Scientist: The target is a glutaredoxin-like protein from the yeast family Debaryomycetaceae, possibly a single domain of it. Its sequence is: MLASFKPLVKSTPLLVRRLSTGTPVSQKLELTFFTKATCMLCTNARGVLLDTLKDDSMKDKDLNLKIVDIMKPENSEAFDAYCFDVPVLHVDRSNQTKPVKFMHYFYNEKLLEEFNKE

The starting design, a 69-residue minibinder, is: NEKYKEIFEIIFLYFYKKAIKEGDEEKMRLLEIMHENFYDDVDLLSEEKLDKLIIKAYKKMERIILGEQ

Predicted starting complex, target first:
Amino acid sequence: MLASFKPLVKSTPLLVRRLSTGTPVSQKLELTFFTKATCMLCTNARGVLLDTLKDDSMKDKDLNLKIVDIMKPENSEAFDAYCFDVPVLHVDRSNQTKPVKFMHYFYNEKLLEEFNKE
Amino acid sequence: NEKYKEIFEIIFLYFYKKAIKEGDEEKMRLLEIMHENFYDDVDLLSEEKLDKLIIKAYKKMERIILGEQ
């Protein structure tokens, strides 16, 4: 009877290929904006950043924005790093070991180009 | 804090003149941003912090002129 000795269906390599091609790449954007209250360049850059985040391409993005005032005592490491350089934006993704940095002057098109990378 | 402004201006002008002589607008812009950031902060910081900041400013301006970021 049960000579339903199952033929070995070991064509799993094809299934592995399909799984690889069907895996979506979803990356949360972790944005850190380094600023200070008395900085006019920072005020302008913040405006460009916030306007960029309102773009239609961004409405479904999984992102978090953290604003760091480098002058606060708890942020002394940020002051040491950027006291001569604010405004600074870090763009971090899980597939990156170093942030992508934008510094000094922000432009909507360049920010969108970065934010929409896969 | 007037002495720190005078010291910073001496250092700034030394390096800014080098950037002008090279005709390098990017170096000039980077130095100008440092100048603006220093003056935002100079009256808010202690003398101890400003001592360290002047040394940091010199080293950073030197790196900018050498083409290091």

Where do they meet?

Colleague: Binder helices 2 and 3 face a site made mostly of target loops, including K36, T38, C39, M71, C83 through V86, H104 and Y105. Target helices add L41, F79 and D80. The structures and outcomes here are all predictions, with no measured affinities behind them.

Scientist: The binder's L53, in helix 3, rests against target F79, C83 and F84. What does L to Y at position 53 do to binding?

Colleague: It greatly weakens predicted binding. Tyrosine reaches the same three residues, but binder F38 loses target F84, while binder L44 picks up target M71. The rigid ring may fit poorly and displace its neighbors.

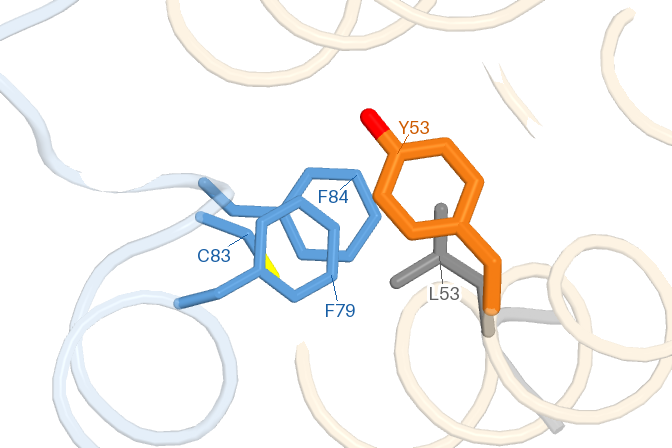
L to Y at position 53 beside target F79, C83 and F84, with the old side chain gray, the new one orange and target residues blue. These views use one predicted model apiece and draw its polar contacts as dashes; the text counts only contacts that most of the models share.

Scientist: In helix 2, binder N37 hydrogen-bonds to target K36 and the backbone of F84 and V86, and lies against C83 and F84. Is N to G at position 37 an improvement?

Colleague: No, a large predicted regression. Glycine only grazes target K36, and binder F38 and K56 both lose target F84. Removing the amide probably removes a precise anchor, and glycine also tends to destabilize helices.

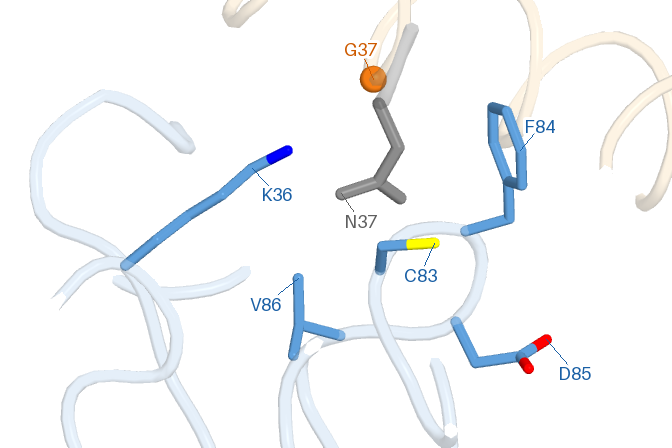
N to G at position 37, with target K36, C83, F84, D85 and V86.

Scientist: Binder A57, in helix 3, touches target F84. Is A to I at position 57 harmful or helpful?

Colleague: Very harmful, the predictions suggest. No reliable binding arrangement emerges, so there are no new contacts to interpret. There may be too little room for a branched side chain.

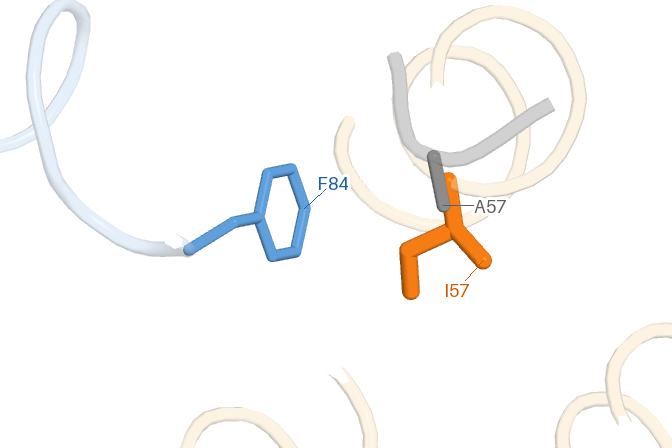
A to I at position 57, with target F84.

Scientist: Binder F38, in helix 2, also leans on target F84. Imagine changing only F to S at position 38. How would affinity compare?

Colleague: Predicted affinity is much lower. Serine hardly reaches F84, and binder D40 and D41 lose their salt bridges to target K36. Binder F8 now meets F84 and D41 meets target T38, suggesting that the interface rearranges without the ring's support.

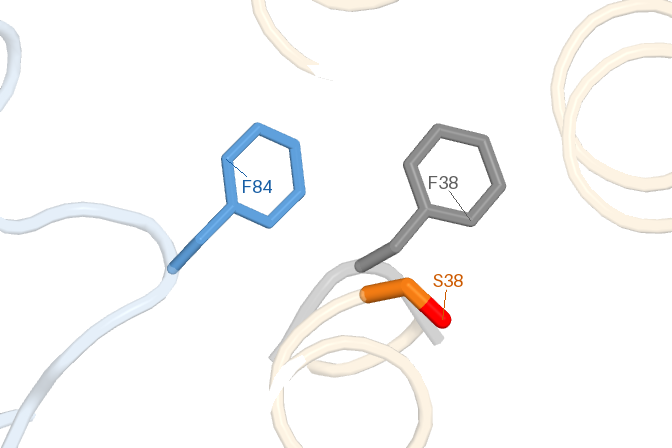
F to S at position 38, with target F84.

Scientist: Binder I33, in helix 2, sits against target H104. Explain what I to Y at position 33 does.

Colleague: It severely impairs modelled binding, and the binder cannot be placed with confidence. Tyrosine may be too bulky here, though no contacts are available to confirm that.

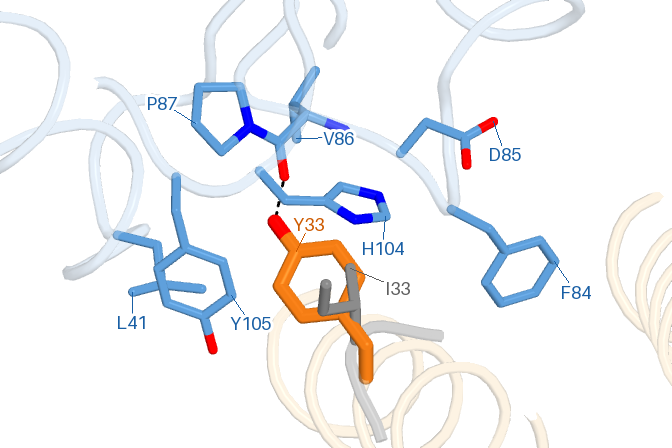
I to Y at position 33, with nearby target residues including H104 and Y105.

Scientist: Take the same isoleucine beside target H104. Can you tell me whether I to E at position 33 damages the interface?

Colleague: Yes, binding is predicted to suffer badly, again without a trustworthy placement. Burying a charge is costly, so the two substitutions together suggest a need for a compact, nonpolar side chain.

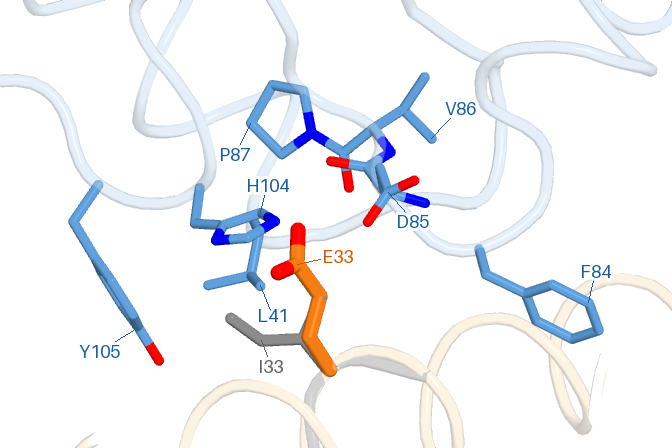
I to E at position 33, laid onto the earlier design's pose, with target residues including D85, H104 and Y105.

Scientist: Binder D40, in helix 2, lies against target K36 and forms a salt bridge with it. What does D to S at position 40 do?

Colleague: It sharply weakens computed binding. Serine hydrogen-bonds to K36, but the salt bridge is gone, and binder N37 loses target C83. A neutral hydroxyl seems a poor replacement for a negative charge beside this lysine.

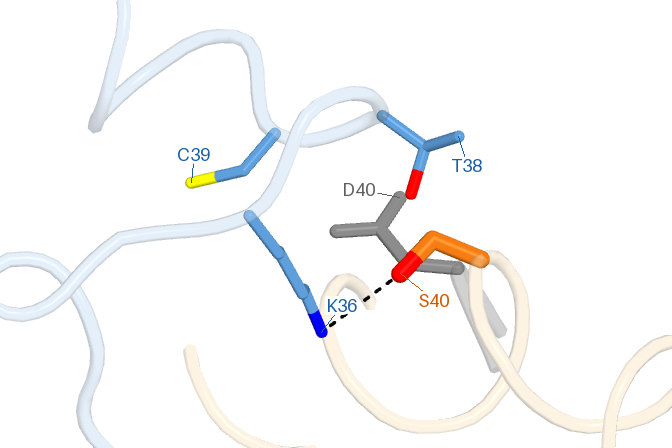
D to S at position 40, with target K36, T38 and C39.

Scientist: Binder L44, in helix 2, only brushes target M71. Does L to E at position 44 improve binding?

Colleague: No, the prediction is a large step backward. Glutamate makes no consistent contact with the target. Losing so faint a contact hardly explains the drop, though a charge may be unwelcome near this nonpolar patch.

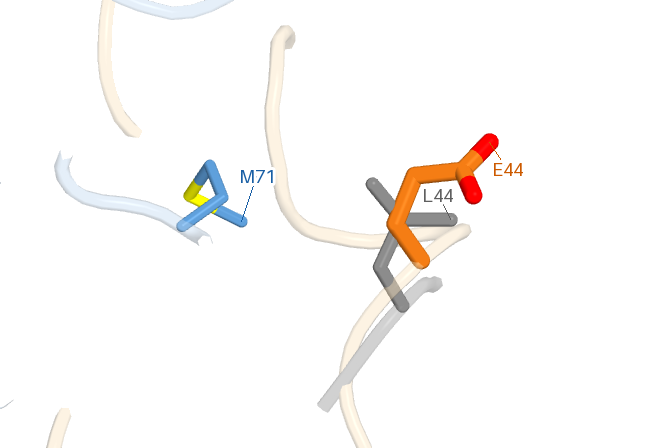
L to E at position 44, with target M71.

Scientist: Back to binder L53, against target F79, C83 and F84. Is L to F at position 53 harmful or helpful?

Colleague: Harmful in the predictions, though less so than tyrosine. All three contacts remain, so they don't explain the loss. Leucine's shape probably fits better than either ring, with tyrosine's hydroxyl adding a further cost.

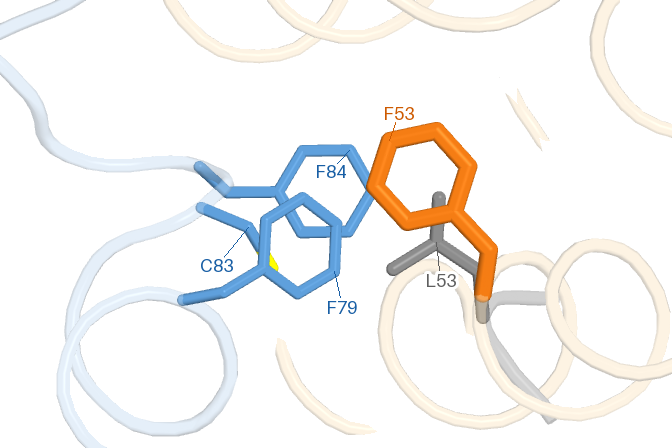
L to F at position 53, with target F79, C83 and F84.

Scientist: Suppose the only change is A to Y at position 57, where the binder's alanine meets target F84. How would affinity compare?

Colleague: It is expected to be far lower, and no dependable complex emerges. As with isoleucine, crowding is a plausible cause.

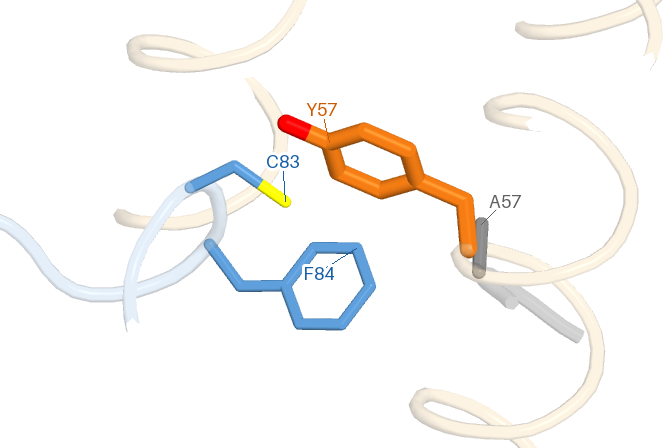
A to Y at position 57, with target C83 and F84.

Scientist: Binder E36, in helix 2, rests on target L41. Explain what E to M at position 36 does.

Colleague: It enhances predicted binding, and this becomes the working design. Methionine touches the same L41, so the gain probably comes from better-matched chemistry: a flexible, nonpolar side chain now covers the leucine in place of a charged one.

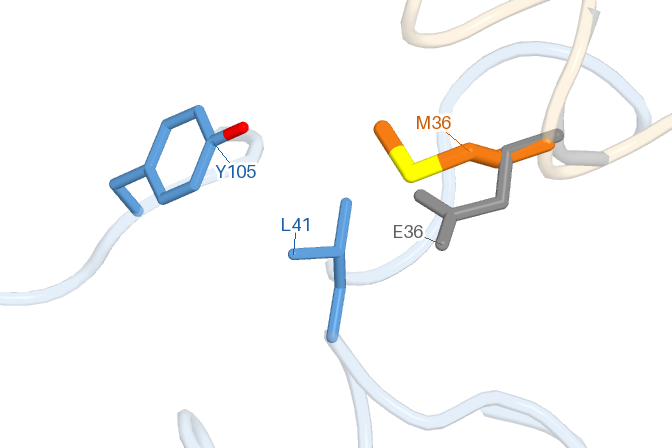
E to M at position 36, with target L41 and Y105.

Scientist: In that working design, binder D41 in helix 2 touches target K36 and M71, with a salt bridge to K36. Does D to P at position 41 damage the interface?

Colleague: Yes, modelled binding suffers heavily. Proline trades those partners for target F79. Nearby binder residues gain some contacts, but N37 and L53 lose target C83. Proline lacks the backbone hydrogen that a helix uses, so it may distort helix 2.

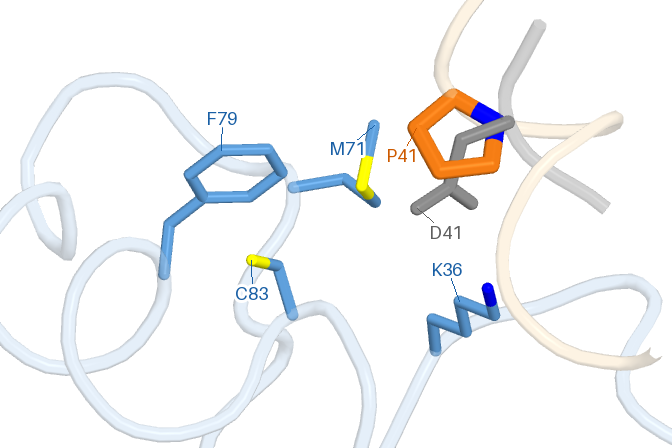
D to P at position 41, with target K36, M71, F79 and C83.

Scientist: Binder D40 now touches target C39 as well as pairing with K36. What does D to M at position 40 do to binding?

Colleague: It weakens it greatly, according to the prediction. Methionine keeps only C39, and binder K56 no longer rests on target D80. Serine and methionine both give up the salt bridge, which points to the charge as the valuable feature.

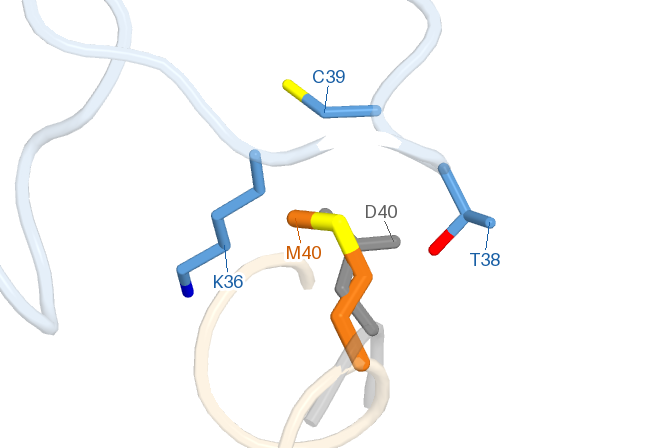
D to M at position 40, with target K36, T38 and C39.

Scientist: Consider binder A57 against target F84 again. Is A to L at position 57 an improvement?

Colleague: No, a major predicted regression. Leucine does contact F84, but binder N37 and K56 lose target C83, and K56 also stops resting on D80. The extra bulk may wedge the surfaces apart.

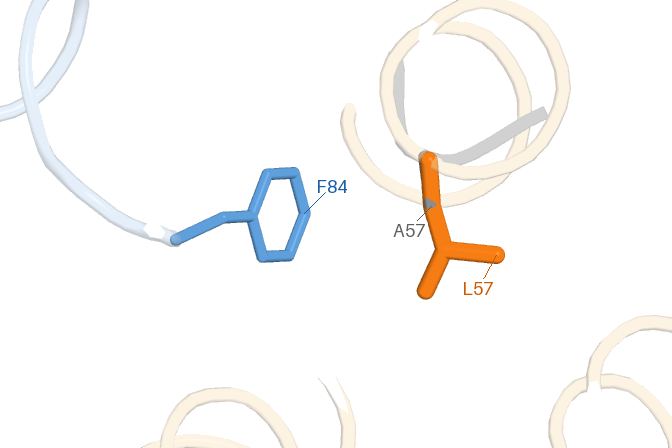
A to L at position 57, with target F84.

Scientist: Binder K60, in helix 3, lies along target F84 and forms a salt bridge with D85. Is K to G at position 60 harmful or helpful?

Colleague: Strongly harmful, as computed. Glycine has no lasting contact with the target. Lysine likely serves twice, its carbon chain covering the ring and its charged tip pairing with the aspartate. Glycine may also loosen the helix.

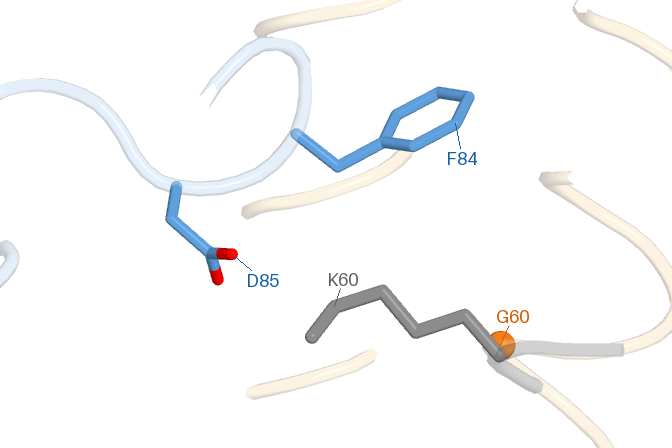
K to G at position 60, with target F84 and D85.

Scientist: Binder L30, in helix 2, just skims target H104. Imagine the working design with only L to K at position 30. How would affinity compare?

Colleague: Predicted affinity is roughly unchanged, and the substitution is not carried forward. Lysine keeps no stable hold on the target, while binder I33 gains target D85 and Y105. Position 30 seems peripheral enough to accept a charge.

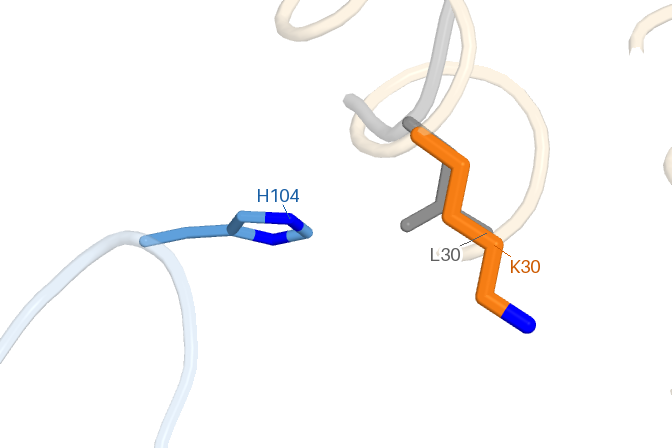
L to K at position 30, with target H104.

Scientist: Explain what A to R at position 57 does, where the binder's alanine sits against target F84.

Colleague: It drastically impairs predicted binding, leaving the binder's placement uncertain. Branched, aromatic and charged replacements all fare badly here, so their greater size is the likeliest common cause.

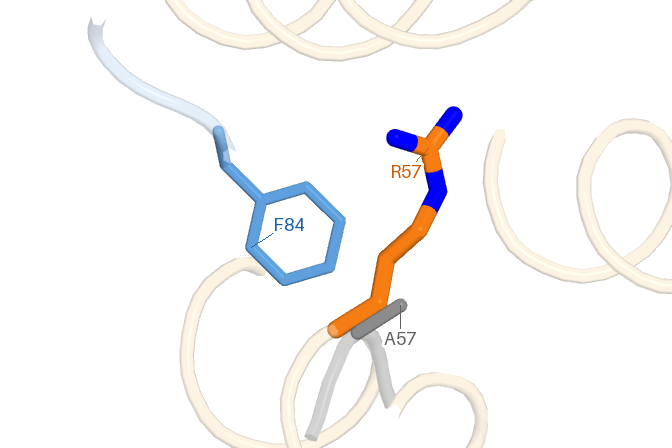
A to R at position 57, with target F84.

Scientist: Binder D41 touches target M71 and forms its salt bridge with K36. Can you tell me whether D to M at position 41 damages the interface?

Colleague: No, it is predicted to benefit binding, and it is carried forward. Methionine keeps contact with target K36 and M71 and reaches F79, C83 and F84, although binder N37 loses C83. Filling that nonpolar patch apparently outweighs the salt bridge. Proline's problem was therefore probably its shape or backbone effect, more than the missing charge.

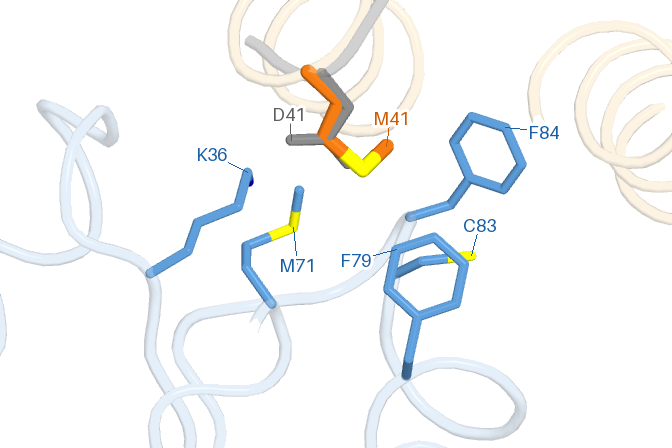
D to M at position 41, with target K36, M71, F79, C83 and F84.

Scientist: Which design is best overall?

Colleague: The one combining E to M at position 36 and D to M at position 41. It has a confidently modelled interface and is predicted to bind far better than the start. Its sequence is: NEKYKEIFEIIFLYFYKKAIKEGDEEKMRLLEIMHMNFYDMVDLLSEEKLDKLIIKAYKKMERIILGEQ

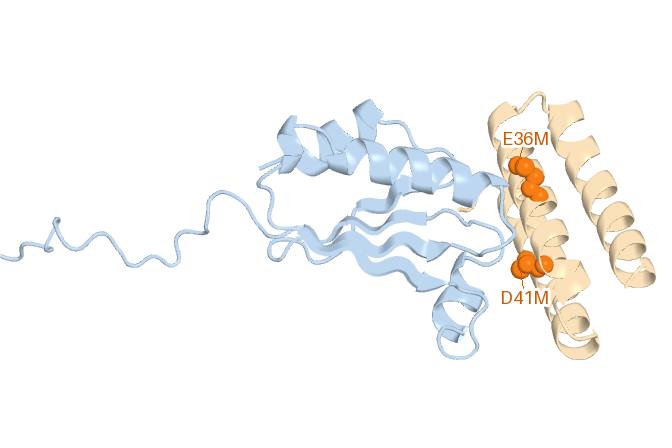
The whole final complex, with the target pale blue, the binder pale orange and the side chains changed from the start as orange spheres.

Scientist: So what does this target want from a binder?

Colleague: The predictions favor a close nonpolar fit around target F84. On the binder, that means phenylalanine at 38, leucine over an aromatic ring at 53, and little alanine at 57. They favor methionine at 41, reaching across target M71, F79 and F84, methionine at 36 over target L41, and compact isoleucine at 33 near target H104. Leucine is preferred to glutamate at 44.

Polar groups are favored where they have specific partners: binder N37 with the target backbone at F84 and V86, D40 with target K36, and K60 with target D85. Salt bridges need judging individually, since the one from position 41 can be traded for better packing. The predictions argue against bulk at 57, rings or negative charge at 33, proline at 41, and stripping those polar anchors away.